Mutating a nanobody against dihydrofolate reductase

The starting design was a 121-residue nanobody that sat across several strands of a dihydrofolate reductase from a marine sediment metagenome, with CDR3 reaching a nearby loop.

Target: MIVAVDHTGGYANGVTIPWSFEADLKHFKKVTAGNACIMGRKTYDDIANKRREQKPNFRVLLPYRTSYVISKSITEAQGAEVFPNVSAVLETLPNNNQEIYLLGGSRMWIQYLNRAKQIWMTIVPGKYKTNKKFPIEFMKDYEIVEGHKEETDQGELMFVRYVRKVTYYTIQVLDPTARKHLVEHFKERLIKTDSQGITFVEPQKGELKYVKRFGITKRQGLAIE

Starting nanobody: QVQLVESGGGSVQAGGSLRLSCAASGYTDTIWETAWFRQAPGKGDERVAVIDAGDGSTNYADSVKGRFTISQDNAKNTVYLQMNSLKPEDTALYYCASFSVNEYGGPNLNWGQGTQVTVSS

Structure prediction before any mutation:
Amino acid sequence: MIVAVDHTGGYANGVTIPWSFEADLKHFKKVTAGNACIMGRKTYDDIANKRREQKPNFRVLLPYRTSYVISKSITEAQGAEVFPNVSAVLETLPNNNQEIYLLGGSRMWIQYLNRAKQIWMTIVPGKYKTNKKFPIEFMKDYEIVEGHKEETDQGELMFVRYVRKVTYYTIQVLDPTARKHLVEHFKERLIKTDSQGITFVEPQKGELKYVKRFGITKRQGLAIE
Amino acid sequence: QVQLVESGGGSVQAGGSLRLSCAASGYTDTIWETAWFRQAPGKGDERVAVIDAGDGSTNYADSVKGRFTISQDNAKNTVYLQMNSLKPEDTALYYCASFSVNEYGGPNLNWGQGTQVTVSS
Repeated sequence: MIVAVDHTGGYANGVTIPWSFEADLKHFKKVTAGNACIMGRKTYDDIANKRREQKPNFRVLLPYRTSYVISKSITEAQGAEVFPNVSAVLETLPNNNQEIYLLGGSRMWIQYLNRAKQIWMTIVPGKYKTNKKFPIEFMKDYEIVEGHKEETDQGELMFVRYVRKVTYYTIQVLDPTARKHLVEHFKERLIKTDSQGITFVEPQKGELKYVKRFGITKRQGLAIE
Repeated sequence: QVQLVESGGGSVQAGGSLRLSCAASGYTDTIWETAWFRQAPGKGDERVAVIDAGDGSTNYADSVKGRFTISQDNAKNTVYLQMNSLKPEDTALYYCASFSVNEYGGPNLNWGQGTQVTVSS
């Protein structure tokens, strides 16, 4: 996830971001370059309108990035591909080292806060009139790993990276048939399979009780290590 | 607005110990976590240790695990870094940072100016 907020935790007023900092735009480009970006329609409209002011006929919404717009009301978006939901985008993306950034808004962030690996947050100076707030309470599930400041003529920007705290669960499955079944069962929640056993995250309701017979070892860690 | 002041840096021989302090003042914010960072000459910043202000849970960089201990004293609004078995590669400017929530419910990131640690062989 990547977001810029003011000192109230606000990120937008209706369909517009009420600030513009060159340092934040440069940071955003640096973080997201070479990767996929998924956004809601309001976020798309704000970016596209600003792009049209300089290049009305742009063919790529965000240079060096692949842009995906979540909407059920439009079928086309200049410089981006349109999908009905985030899951549909994720099904079309290759399983590689390319990162996937959620650009917001709040419904998208709330839906994926328990699944996102990291949050890039810019804290802009001052308090703006905003009616869209970032759900700051979820930051308690994240841990600071990087941060720096940048002075501007409009005040001090703060750039931080948070990584989600996770519990890793390891089970010893000696039976080859049960091991193969459990590997297929965990799918994207599977972290690794080695001599220590099967390691996974995000146990489903009742799942720990079911796998308890294999012996459960727990470790606290970060979604990116 | 929270202000952070580090102390306890200095010079020490390899194998020695130092204890750094990060004192917080200006208590309009609720501090959620405090981290120690270090910047060695010619290197980028490294997050050394972090402590959760609520539950006291900690995390460490692999380079310092078993040698460094982060702790907090809420009565003094101070976070400590106990550094044992110091090595020359631990030489750096050590500074603390805190993530806090202000009276408006928004985020704040507070930084100290740092304290120098020099470990000679």

All structures and binding outcomes here were computed rather than measured. Numbering is sequential along each chain, not by an antibody scheme.

The binder's Arg47, Val50 and Asn59 gathered around target Glu143, while its Trp32, Phe99, Pro107 and Leu109 covered a largely hydrophobic surface including target Met121, Ile123, Ile136, Met139 and Ile144. Each mutant was made from the best nanobody so far, the parent.

The way I see it, V50I with N102E was a large loss for predicted binding. Ile50 still touched target Glu143, while Glu102 traded a hydrogen bond to the target's His7 backbone for a salt bridge with its Lys127. Binder Glu33 also lost its bond to the target's Ile144 backbone, so the new charge pair may not have repaid those losses.

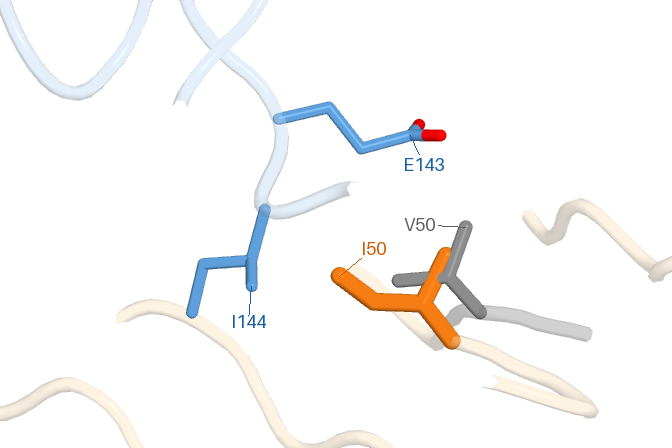
V50I beside target Glu143 and Ile144, with the old side chain gray, the new one orange and target residues blue. These views use one predicted model apiece and draw its polar contacts as dashes; the text follows the consensus of the predictions, so the two can differ.

With N59Y, G105W, N108S and L109F, the modelled association seemed to deteriorate sharply. Asn59 had hydrogen-bonded to target Glu143, and Leu109 had rested on target Ile144 and Val160. The mutant could not be placed reliably, so crowding by the new rings is only a guess.

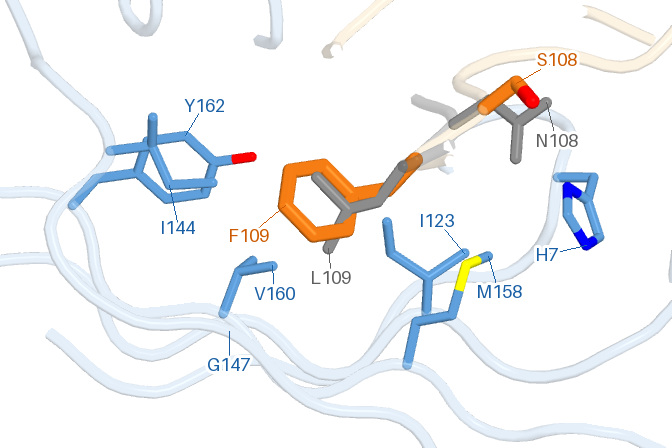
L109F and N108S laid onto the parent's pose, near target His7, Ile144 and Val160.

Against the parent, the N59W, N102Q, Y104F, G106N mutant lost heavily on predicted affinity. It replaced hydrogen-bonding partners of target Glu143, His7 and Lys127, along with a glycine that may have helped CDR3 turn. No trustworthy complex emerged to show which mattered.

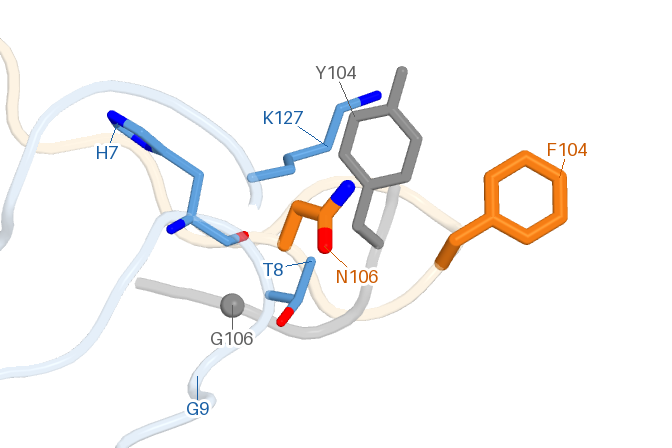
Y104F and G106N laid onto the parent's pose, near target His7, Thr8 and Lys127.

Binding-wise, the W32K, F99M, P107Y, L109Y mutant was predicted to be badly impaired. All four original residues had lain against the target's hydrophobic surface. Replacing them together plausibly spoiled the fit, though the resulting pose was too uncertain to interpret.

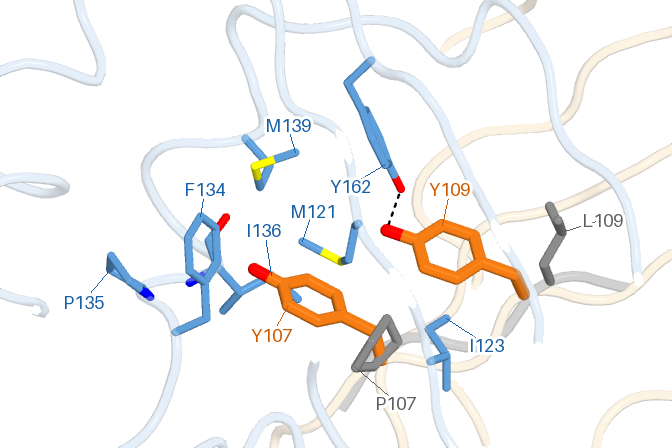
P107Y and L109Y near target Met121, Ile123, Ile136 and Tyr162.

N59A, Y104W and N108D together appeared very detrimental to computed binding. Ala59 could not hydrogen-bond to target Glu143. Trp104 still lay against target Thr8 and Lys127 but lacked the tyrosine's bond to that lysine, and Asp108 found no lasting partner. Lost polar contacts may have contributed.

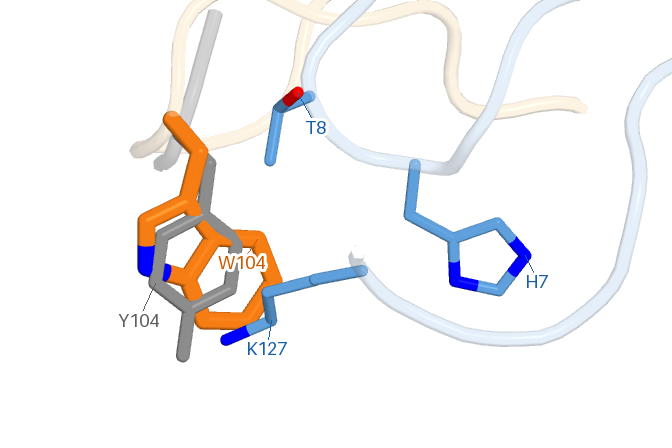
Y104W beside target His7, Thr8 and Lys127.

As I read it, N59Y, Y104E, G105L and N108M amounted to a large loss for predicted binding. The parent's Asn59 and Tyr104 had bonded to target Glu143 and Lys127, while the other two positions only grazed the surface. Without a dependable pose, the cause stayed open.

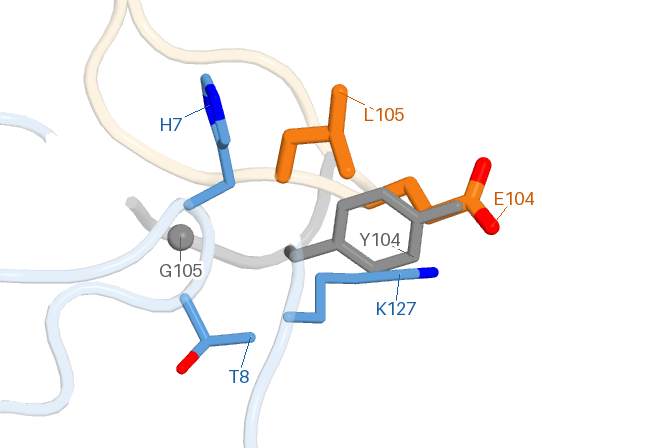
Y104E and G105L laid onto the parent's pose, near target His7, Thr8 and Lys127.

With E33H and Y104N, the modelled association seemed to improve. Glu33 had bonded to the target's Ile144 backbone, whereas His33 leaned on target Tyr162 and hydrogen-bonded to it, a double role suited to a polar ring. Asn104 largely let go of target Thr8 and Lys127, suggesting those contacts were dispensable here. Binder Phe99 also reached target Met121, and binder Pro107 gained a backbone hydrogen bond to target His7. This mutant became the parent.

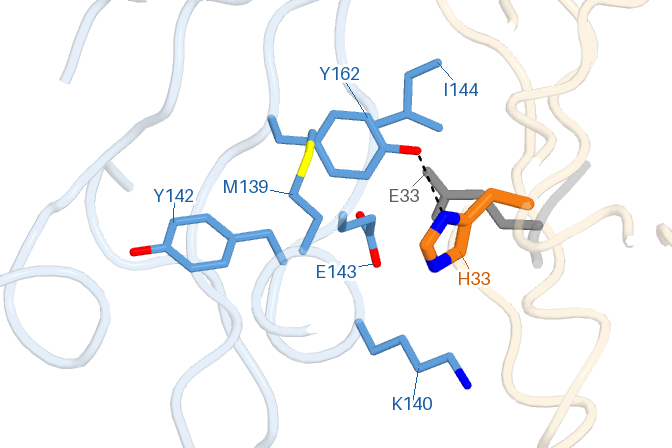
E33H among target Met139, Ile144 and Tyr162.

Against that parent, the P107F, N108H mutant roughly tied on predicted affinity. Phe107 left target His7 and Ile123, reached Phe134 and made backbone bonds to Thr8 and Gly9, while His108 settled against target His7 and Thr8. Binder Phe99 lost target Met121 and Tyr162, perhaps cancelling the gains. Neither mutation was kept.

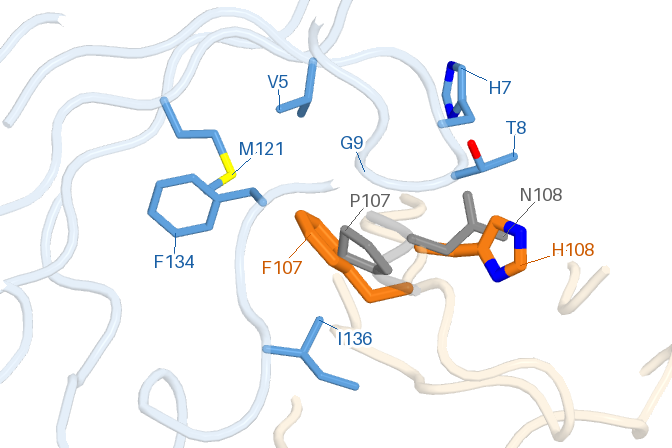
P107F and N108H near target His7, Thr8 and Phe134, with the parent laid onto the new pose.

For binding, the H33G, P107L mutant was modelled as severely impaired. Glycine removed the ring that had engaged target Tyr162, and leucine replaced a rigid proline nestled against target Met121, Ile123 and Ile136. Either could explain why no convincing pose appeared.

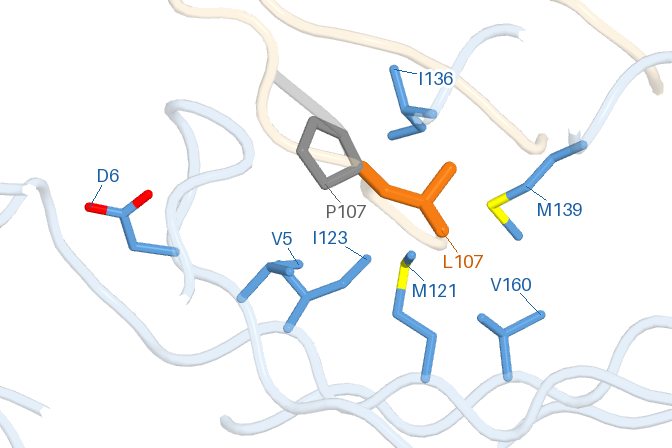
P107L laid onto the parent's pose, near target Met121, Ile123 and Ile136.

W32I, D52N, N102D and L109Y together appeared beneficial to predicted binding. The pose shifted. Leu109 had by now rested only on target Met158, but Tyr109 spread across target His7, Thr8, Gly9, Met121, Ile123 and Phe138, with backbone hydrogen bonding to His7. Ile32 took up target Met139 in place of the tryptophan's broader footprint. Asn52 exchanged a salt bridge with target Lys165 for a hydrogen bond to target Glu143, and Asp102 lost its hold on the target loop. The tyrosine's packing is a tempting explanation, but it was not isolated. All four were carried forward.

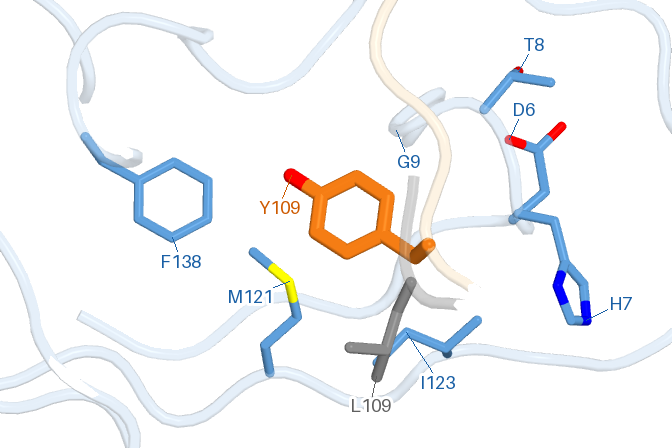
L109Y near target His7, Met121, Ile123 and Phe138, with the parent laid onto the new pose.

To my eye, D55E, A97M, F99Q and Y109W added up to a non-event for predicted binding. Trp109 covered much the same patch as tyrosine, Met97 reached target Ile144, Met158 and Val160, and Glu55 stayed peripheral. Gln99 and Trp109 hydrogen-bonded to target Tyr162 while binder His33 lost that bond, so contacts were apparently just redistributed. The parent stayed.

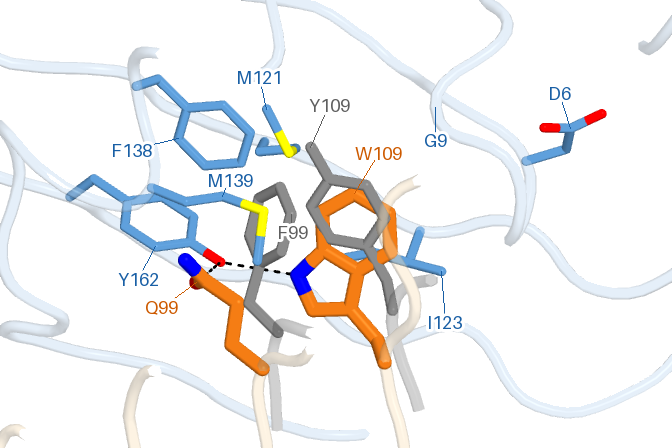
Y109W and F99Q among target Met121, Phe138, Met139 and Tyr162.

With H33Y, F99Y and S100I, the computed association seemed to deteriorate greatly. His33 and Phe99 had both touched target Met139, with the histidine also bonding to target Tyr162, while Ser100 had no regular partner. Two tyrosines may have overfilled that corner, but there was no reliable structure to check.

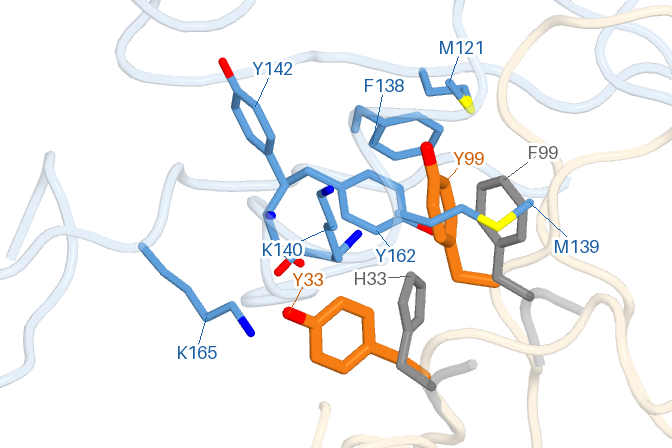
H33Y and F99Y laid onto the parent's pose, near target Met139 and Tyr162.

Compared with the parent, the I32Y, H33E, D102N, Y109L mutant about tied on expected affinity. Tyr32 lost target Met139, Asn102 stayed unengaged, and Glu33 returned to the target's Ile144 backbone, close to the like-charged Glu143. Leu109 packed less widely but kept the backbone bonding to target His7. New contacts from binder Val101, Pro107 and Asn110 may have compensated, and a ring at 109 was evidently not essential. The set was not kept.

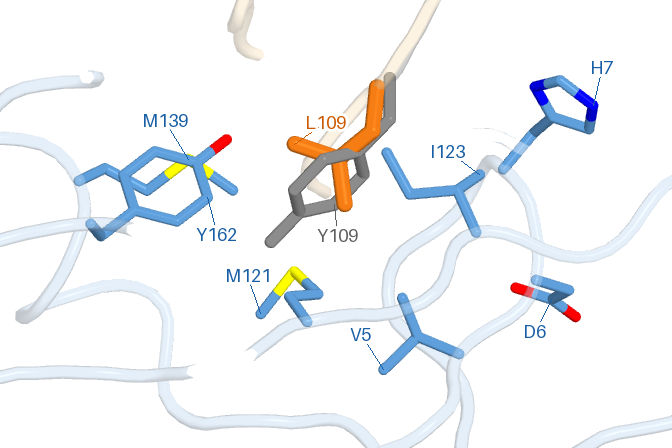
Y109L beside target His7, Met121 and Ile123.

In binding terms, the I32D, V50L, N59I, P107T mutant was predicted to be heavily impaired. It put a charge where Ile32 had met target Met139, changed residues flanking target Glu143, and removed the proline lying on target Ile136. Those look like chemical mismatches, although no credible pose was available to confirm them.

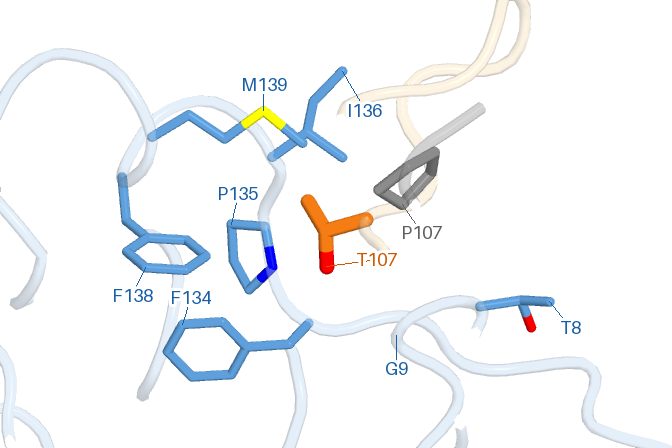
P107T laid onto the parent's pose, near target Phe134, Ile136 and Met139.

V50N, F99W, S100Y and P107Y appeared detrimental to modelled binding. Asn50 turned packing on target Glu143 into a hydrogen bond, Tyr107 added target Glu137 to Ile136, and Tyr100 stayed unengaged. Trp99 left target Met139 for Gly9, Met121 and Ile136 and bonded to Tyr162, while binder His33 lost both target Met139 and Tyr162. The bulky indole may have displaced the histidine. The parent was retained.

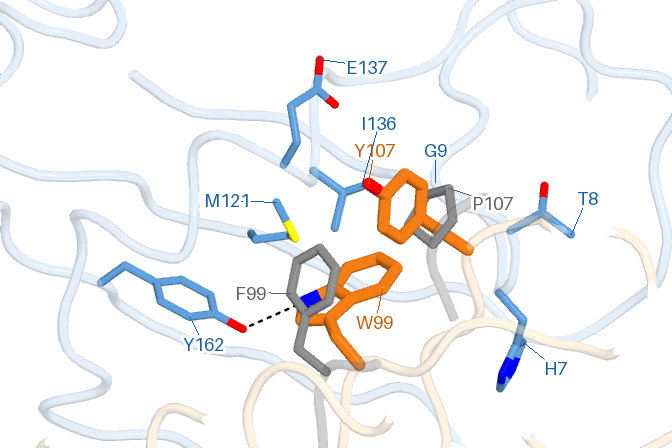
F99W and P107Y near target Met121, Ile136, Glu137 and Tyr162.

The way I see it, T30S, F99L and N108H made a gain for predicted binding. Leu99 kept the phenylalanine's contact with target Met139 and added target Ile136. Position 30 stayed off the interface and 108 remained marginal. Binder Ile32 and Val101 picked up target Lys140 and Ile136 respectively, though binder Tyr109 lost target Phe138. A better-fitting leucine seems plausible, but it was not tested alone. All three were kept.

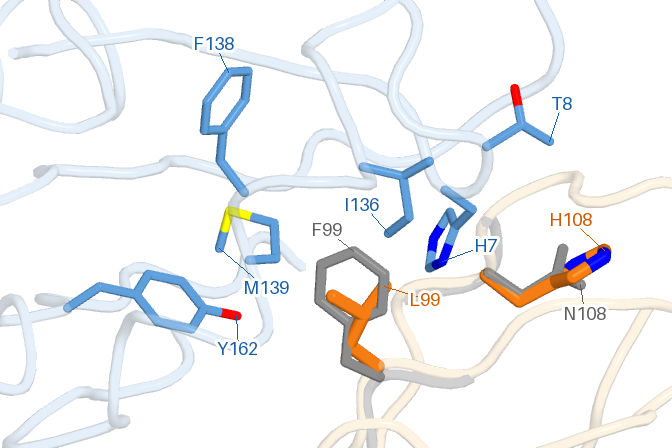
F99L and N108H near target His7, Ile136 and Met139.

That mutant was the best overall, with a confidently modelled interface and far better predicted binding than the start. It carried T30S, W32I, E33H, D52N, F99L, N102D, Y104N, N108H and L109Y.

Final nanobody: QVQLVESGGGSVQAGGSLRLSCAASGYTDSIIHTAWFRQAPGKGDERVAVINAGDGSTNYADSVKGRFTISQDNAKNTVYLQMNSLKPEDTALYYCASLSVDENGGPHYNWGQGTQVTVSS

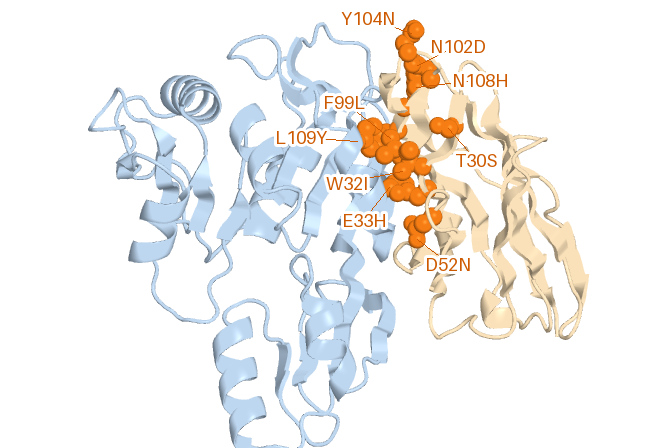
The whole final complex, with the target pale blue, the binder pale orange and side chains that differ from the start as orange spheres.

For this target, the predictions favored polar partners around its Glu143: a salt bridge from binder Arg47 and hydrogen bonds from Asn52 and Asn59, with Val50 alongside and Asp55 pairing with target Lys165. They favored a small polar ring, binder His33, against target Tyr162, and modest hydrophobic side chains, binder Leu99, Val101 and Pro107, around target Ile136. Binder position 109 did well with backbone bonding to target His7 and packing on Ile123, using tyrosine in the best design, though tryptophan and leucine appeared in ties. The framework aromatics Phe37, Tyr95 and Trp111 covered the strands around target Met158.

The predictions disfavored every mutant that replaced binder Asn59, Val50, Gly105 or Gly106, as well as those with a charge at 32, glycine or tyrosine at 33, or a ring larger than phenylalanine's at 99. Because those mutations always came with others, they are cautions rather than proven individual faults.